The target is a BrnT family toxin from Sphingomonas.

Target sequence: MEIEFDPAKRLLTLTDRRLDFLDAPRLFESRSLTVVDDRIDYGEERFVSYGFIDAIAIALVWTDREGVMRIISMRKMHIEEIQYVGLD

Starting nanobody binder, numbered sequentially: QVQLVESGGGLVQTGDSLRLSCAASGRSASSYALGWFRQAPGKERELVAAISSSGVFTYYADFAKGRFTISRDNAKNMLYLRMSSLKPEDTAVYYCAALNLDDDYDYDDIKYYWGQGTQVTVSS

Computed backbone of the complex, before any changes:
């Protein structure tokens, strides 16, 4: 799986949340749920994927750019999201 | 609320070294990740290197690896970029930046505070 991202965003996410964009492909190695994020017109189609990396519940925001997954945001799921996706 | 002032730019020759400095001031200046960006005429601003608030984590763009070194001194609130083996393609305005994740749950964008920039010109 080929990914891309803003390197500054990766550094900040790693230091502030201890989550690494380079681990994003691992979210798809186990049970996951992907939905379209159409809350706002972003000028591109965005997706949110819910899954696990090292038993940590993760929400990953991304978009497809010509077959490359561009990682926009990576964070821990909120409790409401864990309940919604049924991954507890 | 952080202010950034760059210095150390100038005209140098291919192969030379140059050290850029950035003085950060304002409340909690030491708590920001800091970075150097550059912008050549007609091009988008691009990240050169970044360093975490603690100084433990660094990032370098591919063109900077092996030639440039980012460092910070939190006691003095200073950011540095040592550039060596300079090439004409390194010619650009270099900007100091303070970086923070915008803590908006829905966006998660980077909030930037920019310095005024310092010109680096590398002649052949």
């Amino acid at each position: 799986m080929e990914i891309e991202f803003d390197p500054a965003k990766r550094l900040l996410t790693l230091t502030d949340r201890r989550l690494d964009f380079l681990d994003a492909p691992r979210l798809f190695e186990s049970r996951s749920l992907t939905v379209v994020d159409d809350r706002i017109d972003y000028g591109e189609e965005r997706f949110v994927s819910y899954g696990f990396i090292d038993a940590i519940a993760i929400a990953l925001v991304w978009t497809d750019r010509e077959g490359v997954m561009r990682i926009i945001s990576m964070r821990k799921m909120h409790i409401e999201e864990i309940q919604y996706v049924g991954l507890d | 609320q952080v202010q950034l002032v760059e210095s150390g730019g100038g005209l140098v020759q291919t192969g030379d070294s140059l050290r850029l400095s950035c003085a950060a001031s304002g409340r909690s200046a030491s708590s920001y990740a800091l970075g150097w960006f550059r912008q050549a005429p007609g091009k988008e601003r691009e990240l050169v290197a970044a360093i975490s608030s603690s100084g433990v984590f660094t990032y370098y763009a591919d063109f900077a690896k092996g030639r440039f070194t980012i460092s910070r001194d939190n006691a003095k609130n200073m950011l540095y970029l040592r550039m060596s083996s300079l090439k004409p393609e390194d010619t650009a305005v270099y900007y100091c930046a303070a970086l923070n994740l915008d803590d908006d749950y829905d966006y998660d964008d980077i909030k930037y505070y920019w310095g005024q920039g310092t010109q680096v010109t590398v002649s052949s």

All structures and binding effects here are computed, and experiments might show something different.

## Trial 1

The starting design is the first parent, or best design so far. Its Leu101 packs against target Lys9 and Leu12, while Asp108 forms a salt bridge with target Arg17 and hydrogen bonds with Lys9 and Ser73. Would L101Y+D108W be an upgrade?

Result: No, a predicted downgrade. The variant has no reliable pose. Tryptophan cannot replace aspartate's charge pairing, which may contribute.

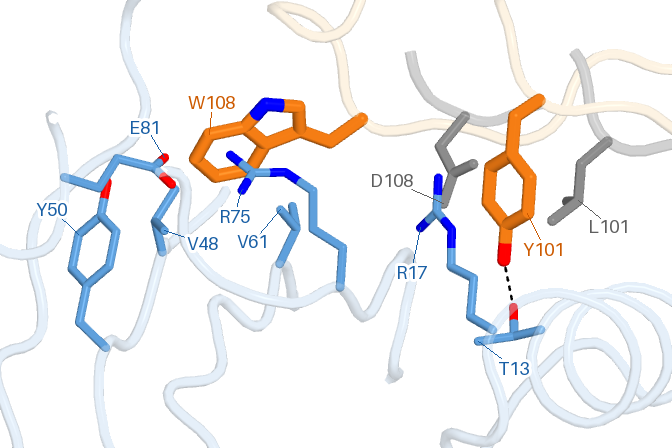
Binder L101Y+D108W with target Thr13, Arg17 and Arg75, showing old side chains gray, new ones orange and target residues blue. Throughout, dashed lines are the polar contacts of just the one model drawn; a bond that most other predictions lack is treated as absent in the text.

## Trial 2

Binder Tyr59 rests on target Pro7, and binder Leu99 on target Leu12. Does Y59F+L99K favour or disfavour binding?

Result: It disfavours predicted binding. The model cannot place the variant confidently, perhaps because a charge sits poorly against leucine.

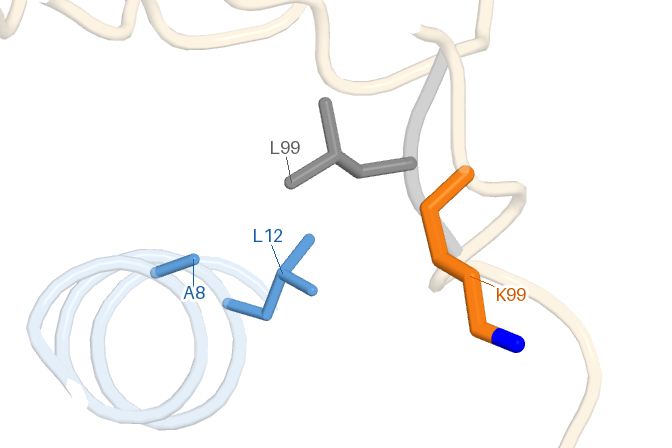
Binder L99K, overlaid on the parent's pose, with target Ala8 and Leu12.

## Trial 3

Binder Ala33 grazes target Leu12, and binder Asp106 has no steady partner. Does A33G+D106N give a stronger binder, a weaker one or no change?

Result: A weaker binder is predicted. The pose becomes uncertain, and such sparse original contacts do not explain why.

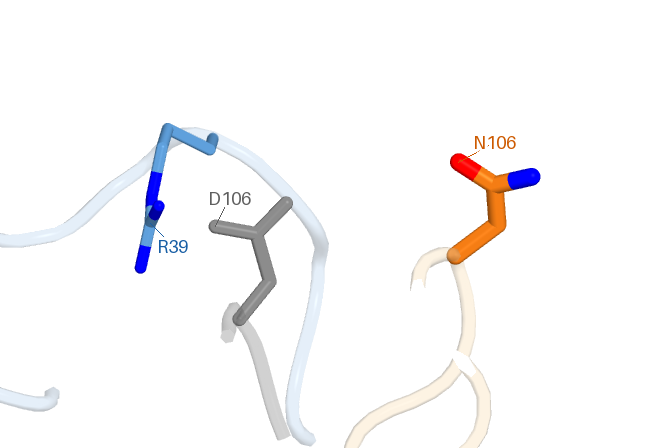
Binder D106N, overlaid on the parent's pose, with target Arg39.

## Trial 4

Binder Ala33 and Leu99 meet target Leu12, while binder Ser52 brushes target Leu11 and Thr15. Is A33F+S52L+L99D harmful or helpful?

Result: Very harmful to the modelled complex. No dependable pose emerges. Two larger side chains may crowd the target's helix, and aspartate is a poor partner for leucine.

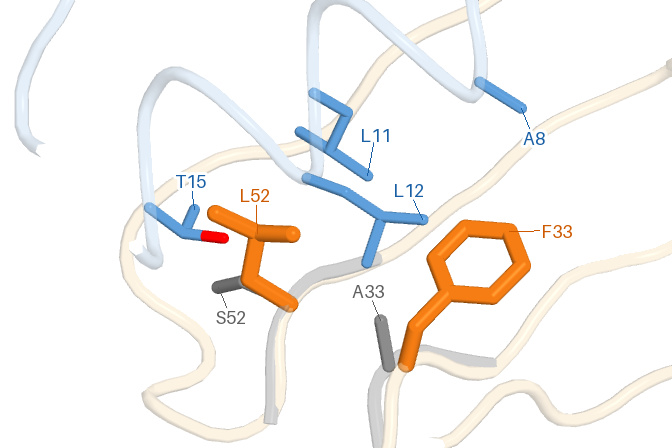
Binder A33F+S52L, overlaid on the parent's pose, with target Ala8, Leu11, Leu12 and Thr15.

## Trial 5

Binder Ser52 lightly touches target Leu11 and Thr15, as binder Tyr105 does target His78. How would affinity compare with S52T+Y105L?

Result: Predicted affinity is much lower. The placement is unreliable, and the faint original contacts offer little explanation.

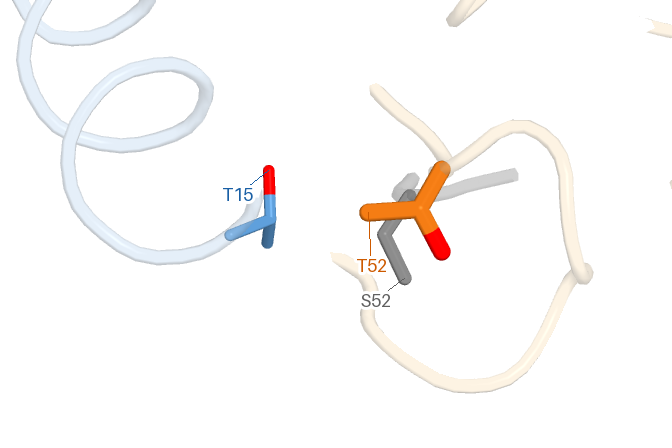
Binder S52T with target Thr15.

## Trial 6

Binder Leu99 packs on target Leu12, and binder Asp108 pairs with target Arg17. Does L99F+D108R retain, exceed or fall short of the parent's binding?

Result: It falls far short in the prediction. No convincing pose forms. Reversing the charge plausibly turns attraction into repulsion near target Lys9 and Arg17.

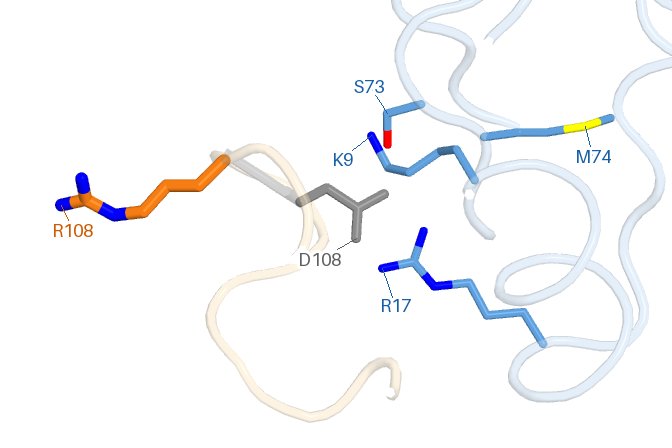
Binder D108R, overlaid on the parent's pose, with target Lys9, Arg17, Ser73 and Met74.

## Trial 7

Neither Asp106 nor Tyr107, in the binder's CDR3 loop, holds a steady target contact. Would D106N+Y107D be an upgrade?

Result: Yes, a large predicted upgrade, and it becomes the parent. Asn106 hydrogen-bonds to target Asp37 and Arg75 and packs on Val61. Asp107 lies against target Tyr42 and forms a salt bridge with Arg46. Binder Tyr105 gains target Arg39, while binder Leu101 leaves target Lys9.

Moving the negative charge along one position probably suits this mixed surface, since an amide can bond with both acidic and basic neighbours. D106N was also in trial 3's losing pair, so it cannot be credited alone.

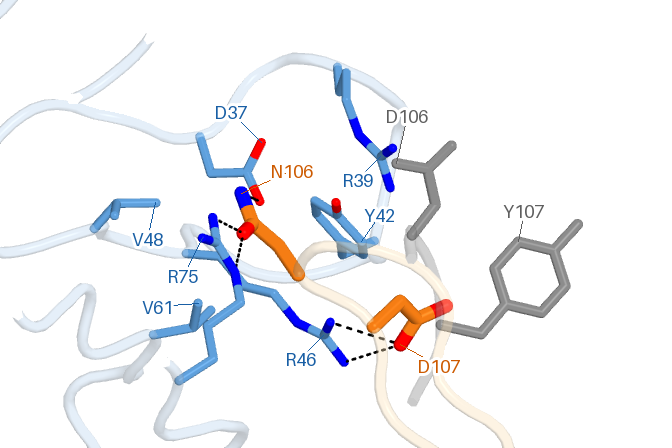
Binder D106N+Y107D, with the old binder overlaid on the new pose, beside target Asp37, Tyr42, Arg46 and Arg75.

## Trial 8

Binder Ile51 skims target Leu11, and binder Asn100 skims target Leu12. Does I51F+N100G favour or disfavour binding?

Result: It disfavours binding in the model. Both contacts stay faint. Binder Leu47 gains target Pro7, but binder Tyr105 loses target Arg39, possibly because glycine loosens the loop.

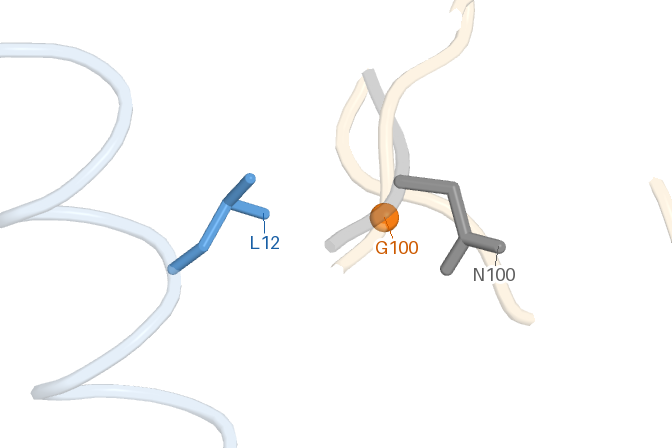
Binder N100G with target Leu12.

## Trial 9

Binder Ser52 packs against target Thr15, and binder Tyr59 against target Pro7. Does S52V+Y59V give a stronger binder, a weaker one or no change?

Result: A much weaker binder is predicted. Both valines keep those partners and add target Leu11. However, binder Phe57 shifts from target Leu14 to Thr15, binder Asp103 loses its salt bridge with target Arg17, and binder Asn106 releases target Asp37. The added packing apparently cannot repay these losses.

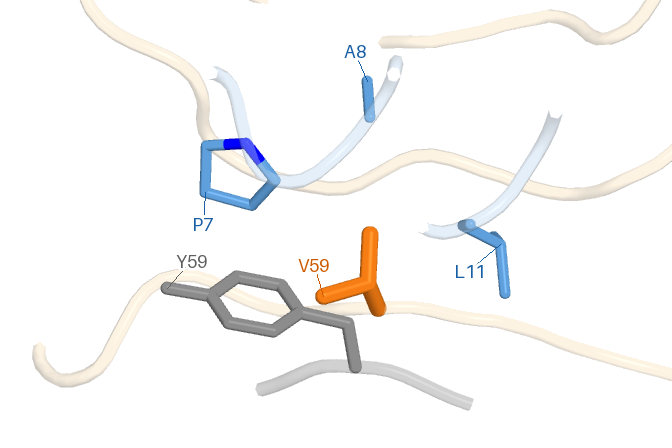
Binder Y59V with target Pro7, Ala8 and Leu11.

## Trial 10

Binder Tyr59, Asp103 and Tyr105 engage target Pro7, Arg17 and the Arg39/His78 pair, respectively. Is Y59R+D103E+Y105K harmful or helpful?

Result: Predicted to be very harmful. The pose is no longer trustworthy. Two packing rings give way to positive charges, and target Arg39 may repel the lysine.

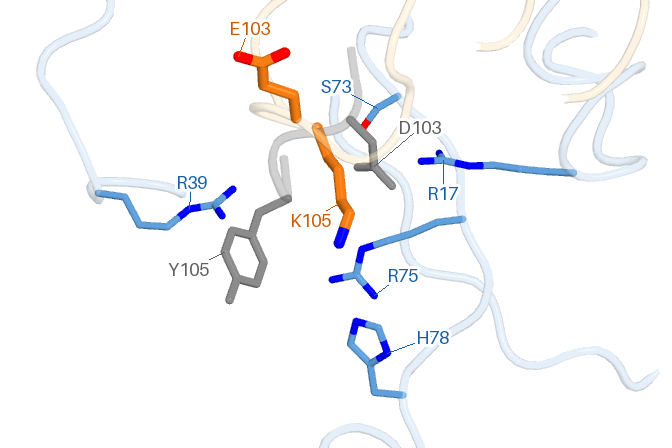
Binder D103E+Y105K with target Arg17, Arg39, Arg75 and His78.

## Trial 11

Binder Leu99 packs on target Leu12, which binder Asn100 only grazes, and binder Lys111 has no regular partner. How would affinity compare with L99M+N100K+K111E?

Result: Predicted affinity is higher, and this becomes the parent. Met99 keeps the hydrophobic contact, Lys100 still only grazes, and Glu111 remains unengaged. These unchanged contacts do not explain the gain.

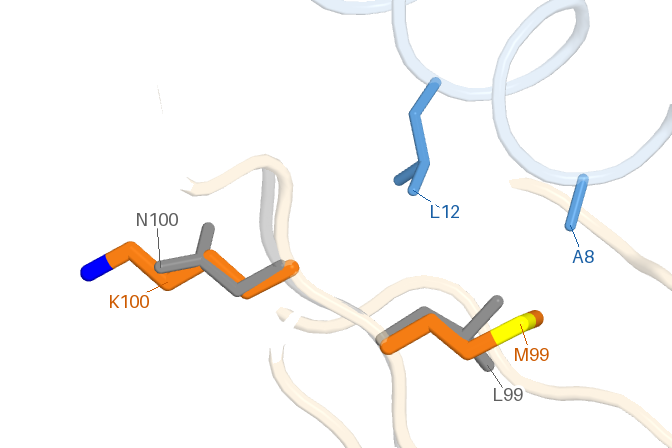
Binder L99M+N100K with target Ala8 and Leu12.

## Trial 12

Binder Leu101 sits against target Leu12, and binder Tyr105 against target Arg39 and His78. Does L101Y+Y105P retain, exceed or fall short of the parent's binding?

Result: Its computed binding falls far short. The model finds no reliable placement. Tyrosine may be too bulky at 101, while proline removes an aromatic ring and could distort the loop.

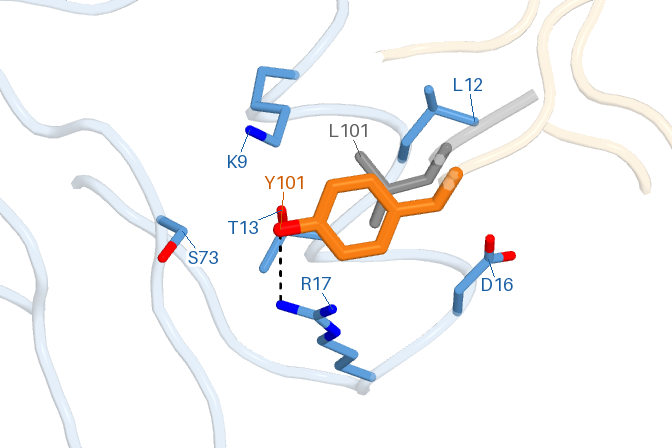
Binder L101Y with target Lys9, Leu12, Asp16 and Arg17.

## Trial 13

Binder Ser54 and Asp109 make no lasting contact with the target. Would S54N+D109T be an upgrade?

Result: Yes, a predicted upgrade, and it is carried forward. Asn54 stays unengaged and Thr109 brushes target Lys9. Binder Ala33 now packs on target Leu12, and binder Ser52 on target Leu11, suggesting an indirectly tighter fit.

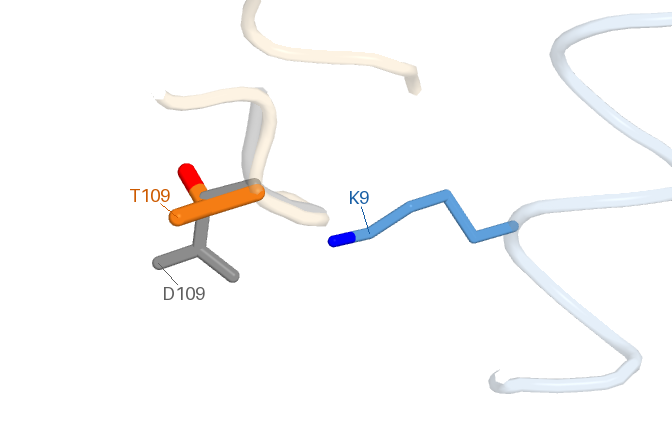
Binder D109T with target Lys9.

## Trial 14

Binder Phe57 packs on target Leu14, and binder Asp103 forms a salt bridge with target Arg17. Does F57Y+D103E favour or disfavour binding?

Result: It does neither in the prediction, so the parent stays. Tyr57 keeps Leu14 and adds target Leu11. Glu103 keeps the bridge but approaches target Asp16, whose like charge may cancel any gain.

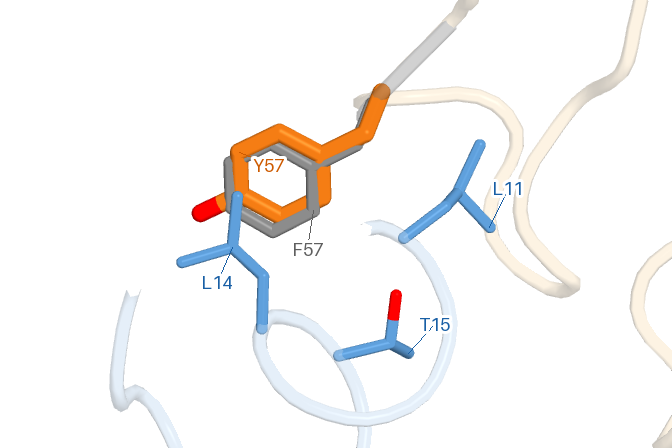
Binder F57Y with target Leu11, Leu14 and Thr15.

## Trial 15

Binder Ser52 meets target Leu11 and Thr15, binder Tyr59 meets target Pro7, and binder Asp108 holds target Lys9, Arg17 and Ser73. Does S52K+Y59F+D108K give a stronger binder, a weaker one or no change?

Result: A far weaker binder is expected. Its pose is uncertain. As in trial 6, a positive charge at 108 probably opposes its basic neighbours, and lysine may also crowd position 52.

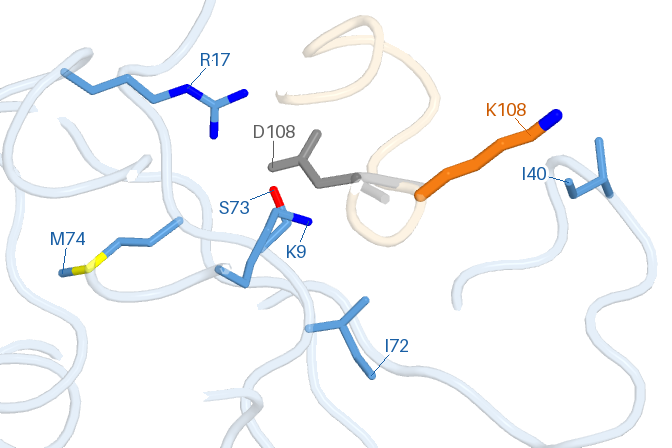
Binder D108K with target Lys9, Arg17 and Ser73.

## Trial 16

Binder Tyr105 packs on target Arg39 and His78. Binder Thr109 brushes target Lys9, and binder Tyr112 brushes target Asp6 and Ala8. Is Y105T+T109I+Y112F harmful or helpful?

Result: Very harmful, by prediction. Thr105 and Phe112 lose steady contact, while Ile109 still brushes Lys9. Binder Asp107 gains a backbone hydrogen bond to Lys9, but the packing gained in trial 13 disappears, as does binder Asn106's bond to target Asp37. Threonine may be too short to replace the ring.

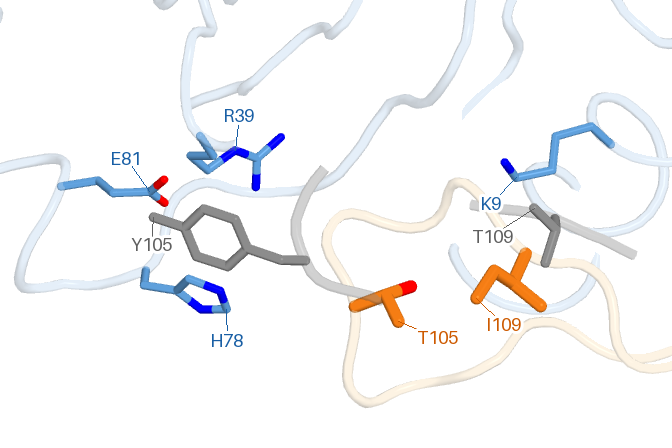
Binder Y105T+T109I with target Lys9, Arg39, His78 and Glu81.

## Trial 17

Binder Ala33 packs on target Leu12, while binder Ala50 and Thr109 skim target Leu11 and Lys9, respectively. How would affinity compare with A33F+A50Y+T109Y?

Result: Modelled affinity is far lower. No credible pose remains, probably because three large rings overfill spaces suited to small residues.

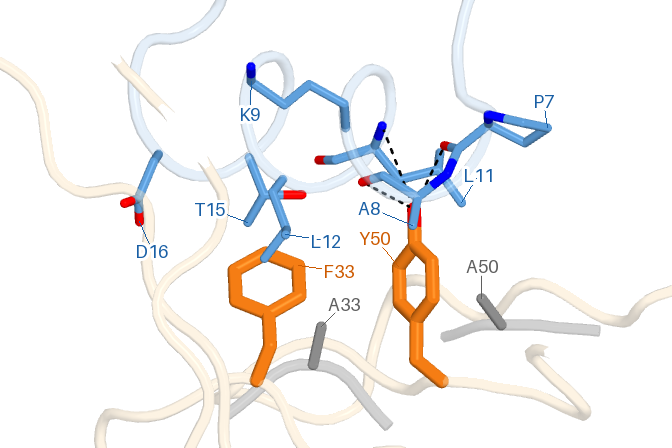
Binder A33F+A50Y with target Ala8, Leu11, Leu12 and Thr15.

## Trial 18

Binder Tyr59 rests on target Pro7, binder Asp107 engages target Tyr42 and Arg46, and binder Thr109 grazes target Lys9. Does Y59F+D107K+T109E retain, exceed or fall short of the parent's binding?

Result: It is predicted to fall short. Phe59 keeps Pro7, but Lys107 and Glu109 find no steady partner. Binder Leu101 regains target Lys9, while binder Asp103 loses target Arg17 and binder Asn106 loses target Asp37 and Arg46. The charge reversal at 107 plausibly unsettles this polar network.

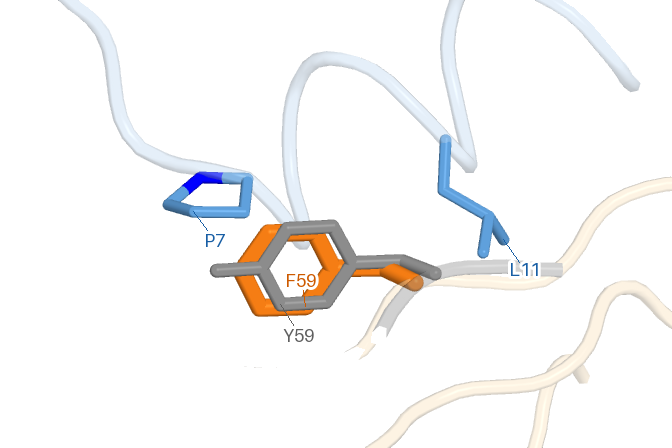
Binder Y59F with target Pro7 and Leu11.

## What this target wants

The best design comes from trial 13 and carries S54N+L99M+N100K+D106N+Y107D+D109T+K111E. Its modelled interface is confident, and it is predicted to bind far better than the start.

Final sequence: QVQLVESGGGLVQTGDSLRLSCAASGRSASSYALGWFRQAPGKERELVAAISSNGVFTYYADFAKGRFTISRDNAKNMLYLRMSSLKPEDTAVYYCAAMKLDDDYNDDTIEYYWGQGTQVTVSS

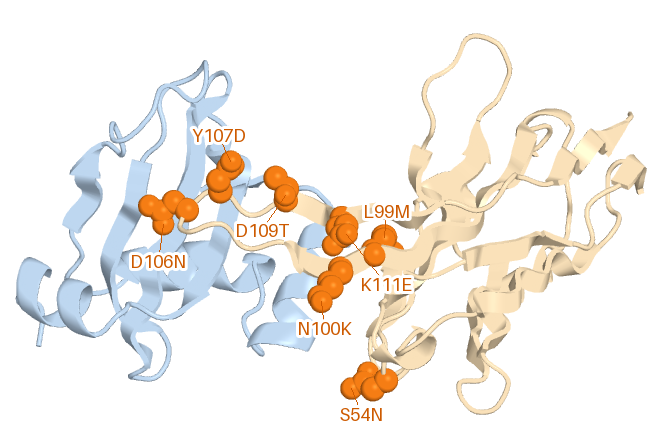
The final complex, with the target pale blue, the binder pale orange and side chains that differ from the start as orange spheres.

The predictions favour a polar CDR3 matched to the target's arginines. Binder Asp103 and Asp108 pair with target Arg17, and binder Asp107 with target Arg46. Binder Asn106 links target Asp37 and Arg75, while the ring of binder Tyr105 lies against target Arg39 and His78.

Along the target's helix from Pro7 to Thr15, they favour hydrophobic side chains at binder positions 47, 101 and 110, aromatic rings at 57 and 59, and small residues at 33 and 52.

They disfavour positive charge at binder positions 105, 107 and 108, charge at 99, extra bulk at 33, 50, 52 or 101, and loss of the ring at 59 or 105. Every trial combines substitutions, so these preferences are inferred from groups of changes.